# Design review: a nanobody against a RelE/ParE family toxin

The target was a type II toxin-antitoxin system RelE/ParE family toxin.

Target sequence: MTCGIIFSDRALKQLKKTGKNVQKRIISTLERIKIRPHAHVTKLVGDPGYRLQVGDYRVILDIDEGDLVILVIKTGHRKKIYK

Starting nanobody, numbered sequentially rather than by an antibody scheme: QVKLEESGGGLVQAGGSLRLSCAASGSTSSIFSLGWFRQAPGKEREFVADITIQIGIIYYADSVKGRFTIYRDNYKNTVYLQMNSLKPEDTAVYYCNAEGYDTDDQYWGQGTQVTVSS

Predicted complex (target, then binder):
């Protein structure tokens, strides 16, 4: 069974604002983990869904019948926040 | 390895239209984006348009926005460049380009000539 990756309209717009190197890293990471996503994602506290960290970016997603449904892609840029 | 085969170039009068095609074959799962660059005689090669293969994010050079449309055939790893409202300054050799997920993976077609006459 092949796992799919589905991007919401919001996630696509957020991804387009990133640079191509960030896009490549996020997409390739999702392709790598889709076979065993639960080994790589963190369950959200207080909300349904999961979080995946890719470099300085947080990817908010659901796992629906084997498919990764990408809901939000946002920066969690800790260097800017703390230094 | 990725091979790129271009077609659709030719001679067209100003205001006309032309559609270029680029078919990718080989290790196509390694391709991040397919797109087009062009080079006029005596000028540097310049970006025209590209599309990310997996999710369809599209970019255009400012000089072609509103006139050119890039799109992908999901079944054949083929991209098309629909060129409308062509101008003599669009005259160039158009090259298909594949950019891989690895930073150094760049692939180029042999080019197809587009000539726009007055």
């Amino acid at each position: 069974m092949t796992c799919g990756i589905i991007f919401s309209d919001r996630a696509l717009k957020q991804l387009k604002k990133t640079g191509k190197n960030v896009q490549k890293r996020i997409i390739s990471t999702l392709e790598r983990i889709k076979i065993r996503p639960h080994a790589h994602v963190t369950k959200l506290v207080g909300d349904p869904g999961y979080r995946l960290q890719v470099g300085d970016y947080r990817v908010i997603l659901d796992i629906d019948e084997g498919d990764l449904v990408i809901l939000v892609i946002k920066t969690g840029h800790r260097k800017k926040i703390y230094k | 390895q990725v091979k790129l085969e271009e077609s659709g170039g030719g001679l067209v009068q100003a205001g006309g239209s032309l559609r270029l095609s680029c078919a990718a074959s080989g290790s196509t799962s390694s391709i991040f984006s397919l797109g087009w660059f062009r080079q006029a005689p005596g000028k540097e090669r310049e970006f025209v348009a590209d599309i990310t293969i997996q999710i369809g994010i599209i970019y255009y050079a400012d000089s072609v926005k509103g006139r050119f449309t890039i799109y992908r055939d999901n079944y054949k790893n083929t991209v098309y460049l629909q060129m409308n409202s062509l101008k003599p300054e669009d005259t160039a050799v158009y090259y298909c380009n594949a950019e891989g997920y690895d930073t150094d993976d760049q692939y180029w077609g042999q080019g197809t000539q587009v000539t726009v006459s007055s």

All structures and outcomes below were computed with a structural model and, though plausible, have not been checked by experiment.

## 1. Asp50 to Val

Changing the binder's Asp50 to Val in CDR2 was predicted to weaken binding relative to the starting design, which remained the reference. Asp50 had formed a salt bridge with Lys20 on a target helix. The mutant could not be placed reliably on the target, but valine has no charge to offer a lysine, so losing that pairing was the likely cost.

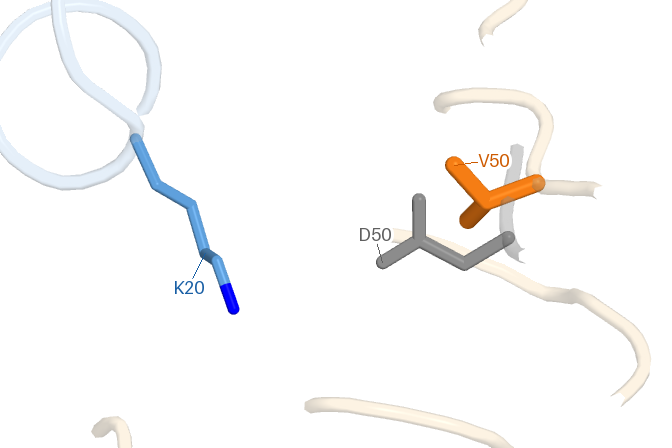
Asp50 to Val beside target Lys20, with the old side chain in gray, the new one in orange and target residues in blue. Each close-up shows one of several predicted models, with close polar atoms joined by dashes; some don't hold up in repeat predictions, and the text doesn't count them.

## 2. Phe32 to Tyr, Ile58 to Leu, Tyr101 to Phe, Asp102 to Glu

With Phe32 to Tyr, Ile58 to Leu, Tyr101 to Phe and Asp102 to Glu, the binder scored below the reference. Phe32 in CDR1 had rested against target Lys20, Gln23 and Lys24, and Tyr101 in CDR3 against target Lys24 and Ile27. Ile58 had hydrogen-bonded to target Lys16 through its backbone, while Asp102 had no lasting partner. Although each edit was conservative, together they left the binding position uncertain, and none could be singled out.

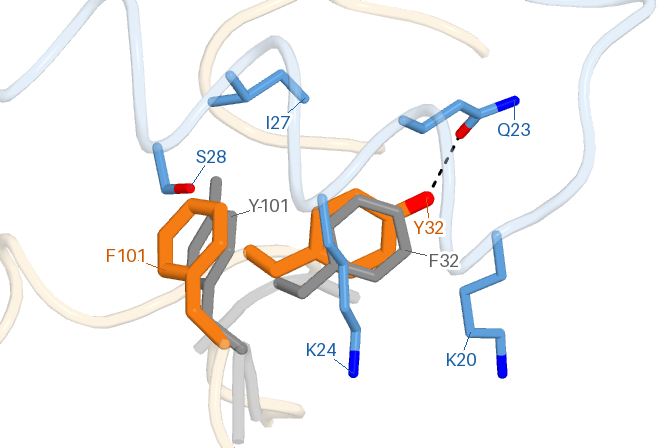
Phe32 to Tyr and Tyr101 to Phe, with target Lys20, Gln23, Lys24 and Ile27.

## 3. Ile55 to Arg, Tyr101 to Trp

Predicted binding was greatly reduced by Ile55 to Arg and Tyr101 to Trp. The binder's Ile55 had occupied a hydrophobic patch formed by target Phe7, Leu12, Leu15 and Ile27. Burying arginine's charge there would probably be costly, although the bulkier Trp101 may also have contributed. No dependable structure emerged to separate these explanations.

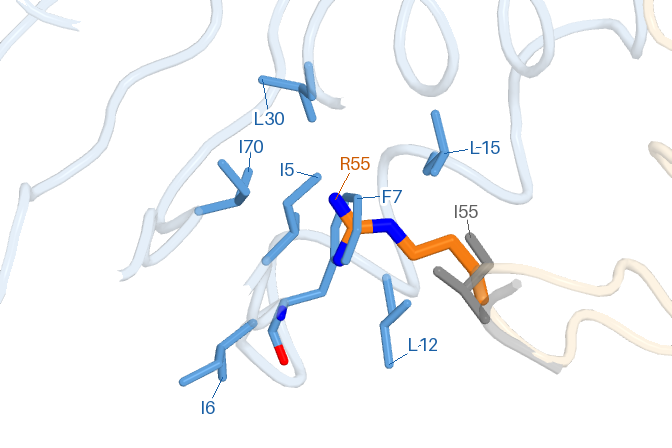
Ile55 to Arg, overlaid on the reference pose, near target Phe7, Leu12 and Leu15.

## 4. Ile58 to Trp, Tyr101 to Ile

The mutant carrying Ile58 to Trp and Tyr101 to Ile came out far behind in the prediction. Its contacts could not be trusted. A short, branched isoleucine may have covered target Lys24 and Ile27 less well than the tyrosine ring, or tryptophan may have disturbed the binder backbone that bonded to target Lys16.

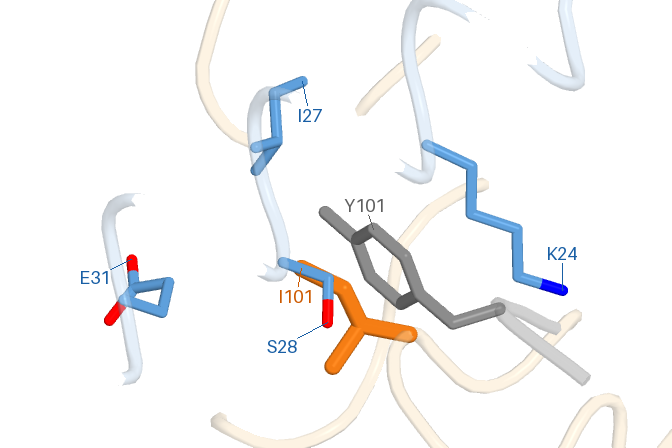
Tyr101 to Ile, with target Lys24, Ile27, Ser28 and Glu31.

## 5. Asp50 to Glu, Tyr59 to Trp

Together, Asp50 to Glu and Tyr59 to Trp were predicted to be harmful. The binder's Tyr59 had lain against target Lys16 and Lys20, hydrogen-bonding to Gln23 and the Lys16 backbone. Tryptophan lacks its hydroxyl, while glutamate keeps the charge that paired with Lys20 but carries it farther out. Either could have upset the polar geometry, though the mutant's placement was too uncertain to tell.

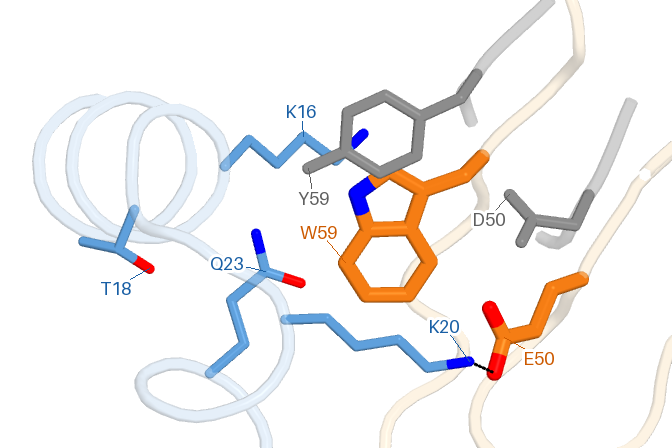
Tyr59 to Trp and Asp50 to Glu, with target Lys16, Lys20 and Gln23.

## 6. Ser33 to His, Gln54 to Leu, Ile57 to Leu, Gly100 to Ala

A mutant combining Ser33 to His, Gln54 to Leu, Ile57 to Leu and Gly100 to Ala scored far below the reference. Ser33 had only grazed target Lys20, Gln54 had touched target Ile27 and hydrogen-bonded to Glu31, and Ile57 had leaned on target Leu15 and Lys16. The Gly100 backbone had bonded to target Lys24. Crowding or a less flexible CDR3 was possible, but without a settled complex the cause stayed open.

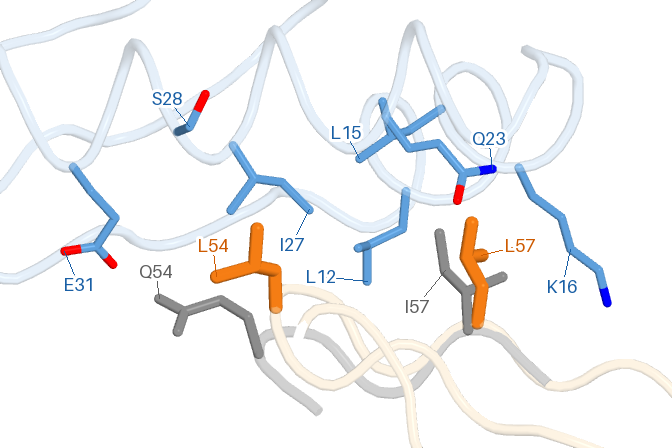
Ile57 to Leu and Gln54 to Leu, overlaid on the reference pose, near target Leu15, Lys16, Ile27 and Glu31.

## 7. Thr52 to Val

The single edit Thr52 to Val was predicted to strengthen binding, and this mutant became the reference. Threonine had brushed target Gln23, and valine lightly touched both Gln23 and Ile27. Elsewhere, the binder's Tyr59 lost its hydrogen bond to the target's Lys16 backbone. Exchanging a hydroxyl for a methyl may have suited the edge of the hydrophobic patch, but such faint contacts did not explain the gain.

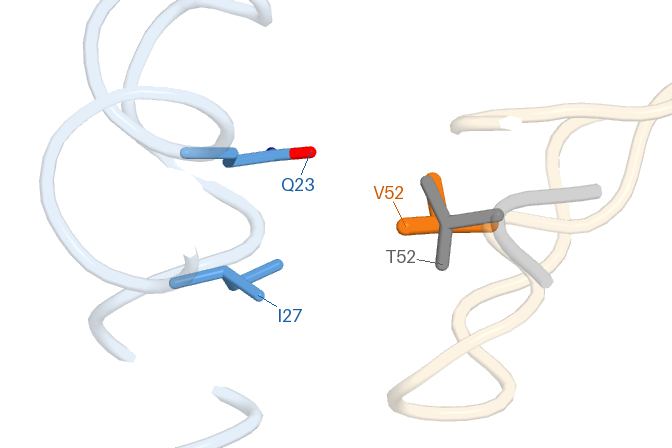
Thr52 to Val, with target Gln23 and Ile27.

## 8. Phe32 to Arg, Tyr59 to Leu

Phe32 to Arg and Tyr59 to Leu left the binder far behind the new reference in the prediction. Both edits removed rings that had lain along target lysines, and no credible binding position remained. Arginine may have been repelled by target Lys20 and Lys24, and leucine could not reproduce tyrosine's hydrogen bond to target Gln23.

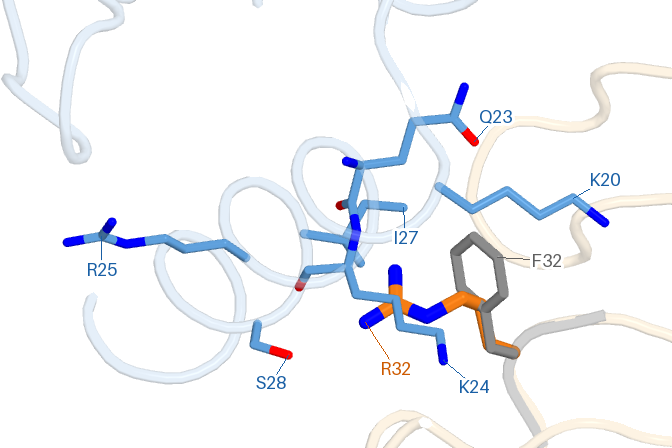
Phe32 to Arg, overlaid on the reference pose, near target Lys20, Gln23 and Lys24.

## 9. Phe32 to Ile, Val52 to Ile

Pairing Phe32 to Ile with Val52 to Ile was predicted to weaken binding sharply. The model found no convincing arrangement, although both positions stayed hydrophobic. Isoleucine may have been a poor substitute for the flat ring spanning target Lys20, Gln23 and Lys24, but this mutant could not separate that from added bulk at binder position 52.

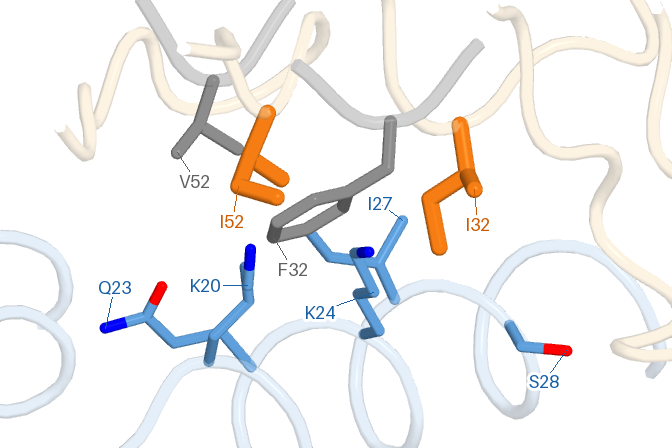
Phe32 to Ile and Val52 to Ile, with target Lys20, Gln23, Lys24 and Ile27.

## 10. Asp50 to Gly, Ile57 to Pro

Asp50 to Gly with Ile57 to Pro was predicted to be very harmful. Glycine removed the charge that paired with target Lys20. Proline replaced a side chain that had rested on target Leu12, Leu15 and Lys16, and it may also have distorted CDR2. The new contacts could not be established.

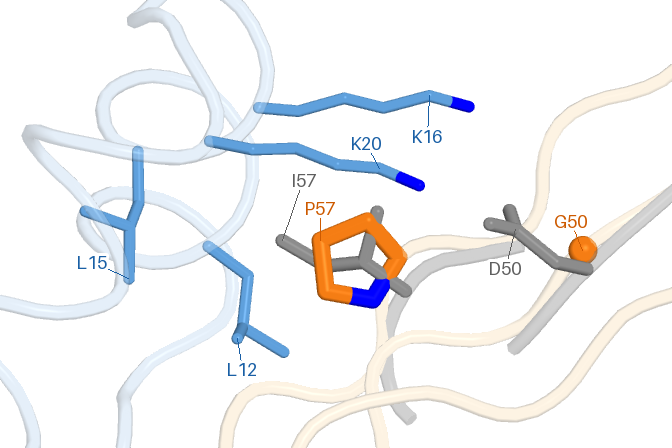
Ile57 to Pro and Asp50 to Gly, overlaid on the reference pose, near target Leu12, Leu15, Lys16 and Lys20.

## 11. Tyr101 to Ser

On its own, Tyr101 to Ser greatly reduced predicted binding. The mutant had no well-defined position on the target. Serine keeps a hydroxyl but lacks the ring that had covered target Lys24 and Ile27, suggesting that this binder position needed substantial nonpolar surface.

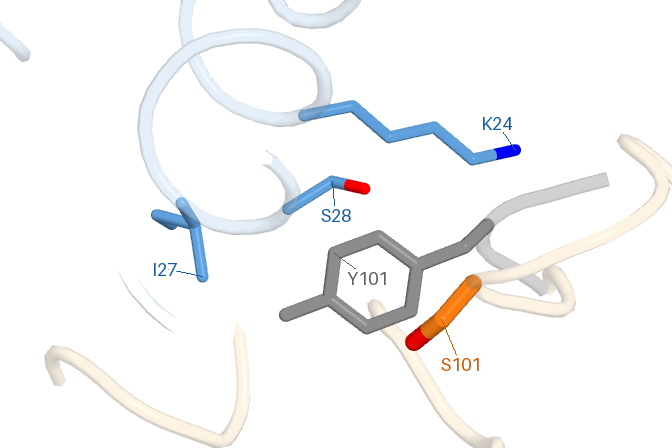
Tyr101 to Ser, with target Lys24, Ile27 and Ser28.

## 12. Gln54 to His, Ile55 to Ala, Ile57 to Trp, Glu99 to Trp

The binder scored far below the reference with Gln54 to His, Ile55 to Ala, Ile57 to Trp and Glu99 to Trp. Alanine probably underfilled the target's hydrophobic patch, and Trp99 gave up a salt bridge to target Lys24. The new rings at 54 and 57 may also have fitted poorly beside target Glu31 and Lys16. The complex was too uncertain to apportion the loss.

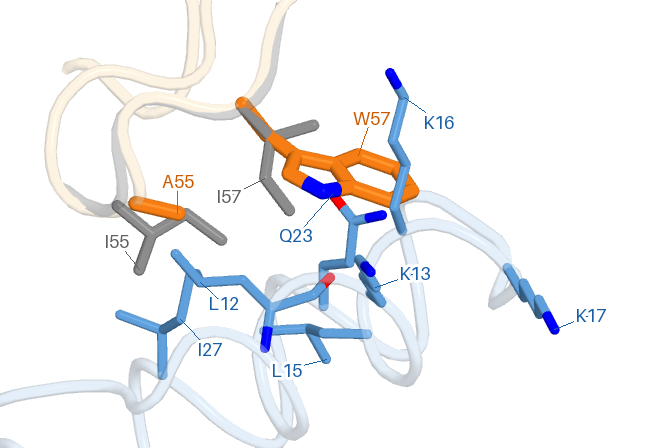
Ile57 to Trp and Ile55 to Ala, overlaid on the reference pose, near target Leu12, Leu15, Lys16 and Ile27.

## 13. Gln54 to Met, Ile55 to Leu

Predicted binding was improved by Gln54 to Met and Ile55 to Leu, which joined Val52 in the reference. Methionine gave up the hydrogen bond to target Glu31 but lay against Phe7, Ile27 and Glu31. Leucine retained isoleucine's partners and added target Gln23, while the binder's Phe32 now reached target Ile27. The flexible methionine and differently branched leucine plausibly filled the hydrophobic patch better, though neither was tested alone.

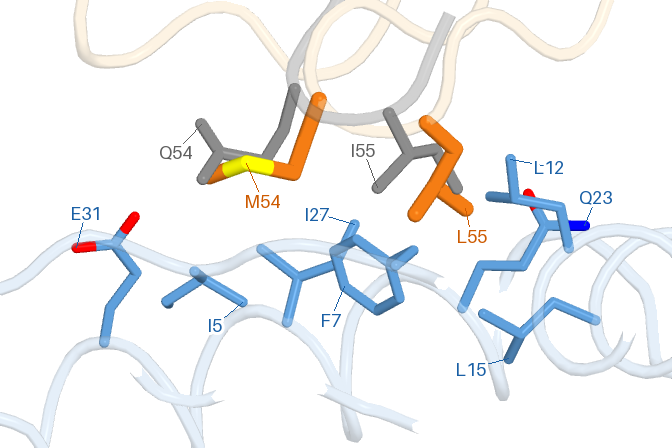
Ile55 to Leu and Gln54 to Met, with target Phe7, Leu12, Leu15, Ile27 and Glu31.

## 14. Gly100 to Asp, Tyr101 to Leu

The mutant with Gly100 to Asp and Tyr101 to Leu came out behind in the prediction and was not kept. Asp100 preserved the backbone hydrogen bond to target Lys24, while Leu101 held target Ile27 and traded Lys24 for Ser28. The binder's Asp102 gained a hydrogen bond to target Ser28, as did the Thr103 backbone to Lys24.

However, binder Ile58 and Tyr59 lost their contacts with target Lys16, and Glu99 no longer lay against Lys24, though their salt bridge survived. These losses may have outweighed the new bonds.

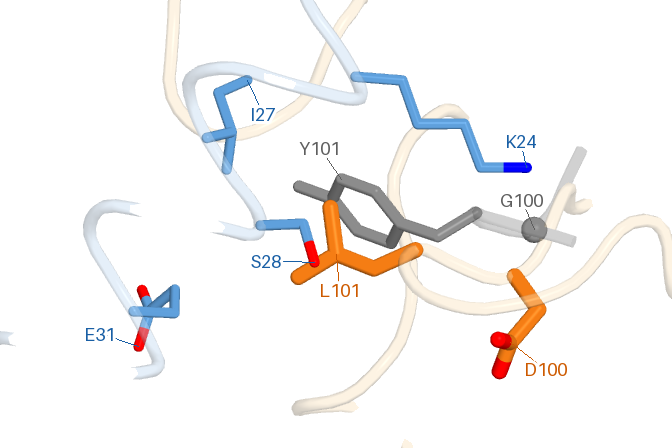
Tyr101 to Leu and Gly100 to Asp, with target Lys24, Ile27, Ser28 and Glu31.

## 15. Val52 to Ile, Gly100 to Asp, Tyr101 to Leu, Asp102 to Phe

With Val52 to Ile, Gly100 to Asp, Tyr101 to Leu and Asp102 to Phe, the binder scored above the reference, and all four edits were kept. Whereas the reference's Asp102 had no steady partner, Phe102 lay across target Ser28, Glu31 and Arg32. Leu101 met target Ile27, Ser28 and Glu31, and Ile52 rested on Lys20 where valine had only brushed Gln23. The backbones of binder Asp100 and Thr103 bonded to target Lys24, and Met54 reached target Ile5. Meanwhile, binder Ile57 lost target Leu15, and Ile58 and Tyr59 again lost Lys16.

Only Ile52 and Phe102 distinguished this mutant from the previous one, so one or both reversed the outcome, probably through broader nonpolar contact. The tolerance of Ile52 also pointed to the Phe32 edit as the problem in mutant 9, although the backgrounds differed.

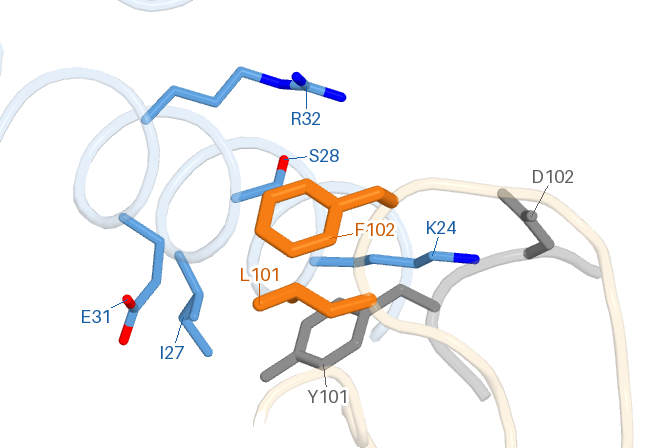
Tyr101 to Leu and Asp102 to Phe, with target Ile27, Ser28, Glu31 and Arg32.

## 16. Phe32 to Asp, Leu55 to Val, Leu101 to Ile, Phe102 to Tyr

Phe32 to Asp, Leu55 to Val, Leu101 to Ile and Phe102 to Tyr were together predicted to be very harmful, and the reference stood. No trustworthy complex resulted. Aspartate removed the ring spanning target Lys20, Gln23, Lys24 and Ile27, and valine probably reached less far toward target Phe7. Altered branching at binder position 101 or the hydroxyl at 102 may have added to the loss.

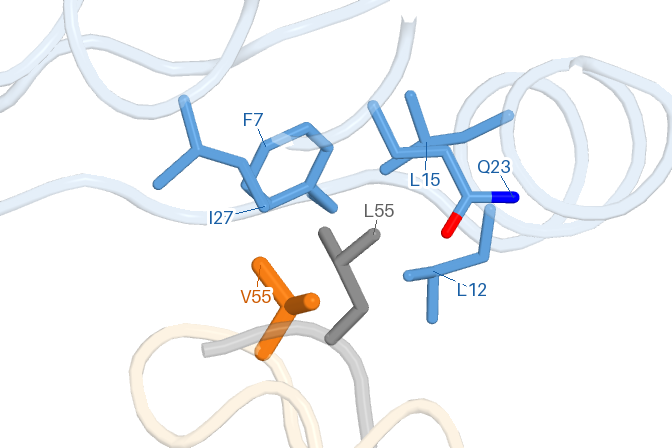
Leu55 to Val, with target Phe7, Leu12, Leu15, Gln23 and Ile27.

## The resulting design and what the predictions favored

Mutant 15 was the best design and scored far above the start, with a moderately confident predicted interface. It carried Thr52 to Ile, Gln54 to Met, Ile55 to Leu, Gly100 to Asp, Tyr101 to Leu and Asp102 to Phe.

Final sequence: QVKLEESGGGLVQAGGSLRLSCAASGSTSSIFSLGWFRQAPGKEREFVADIIIMLGIIYYADSVKGRFTIYRDNYKNTVYLQMNSLKPEDTAVYYCNAEDLFTDDQYWGQGTQVTVSS

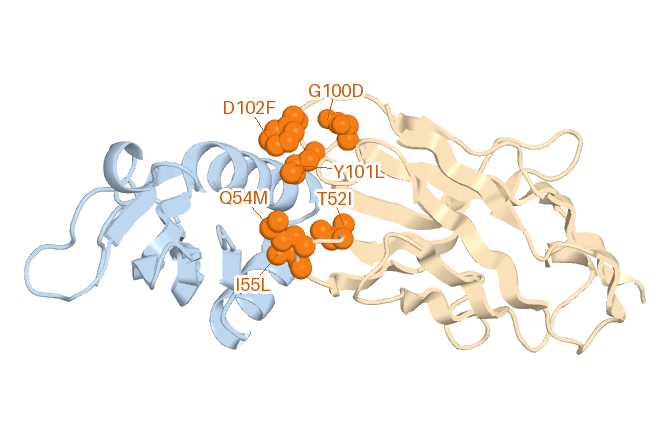
The whole final complex, with the target in pale blue, the binder in pale orange and side chains that differ from the start as orange spheres.

The predictions favored a hydrophobic centre, with binder Met54 and Leu55 covering target Ile5, Phe7, Leu12, Leu15 and Ile27, and aliphatic side chains at 52 and 57 alongside. In CDR3 they favored a sizeable nonpolar residue at 101 and a ring at 102 reaching toward target Arg32. Leu101 and Asp100 came out ahead only when accompanied by Ile52 and Phe102.

Around that centre, the favored binders kept Asp50 and Glu99 as acidic partners for target Lys20 and Lys24, Phe32 lying across those lysines, and Tyr59 hydrogen-bonding to target Gln23. The clearest things to avoid, each predicted to be harmful alone, were replacing the acid at 50 with valine and shrinking 101 to serine. Combined edits also argued, less directly, against a charged or small residue at 55 and against replacing Phe32 or Tyr59.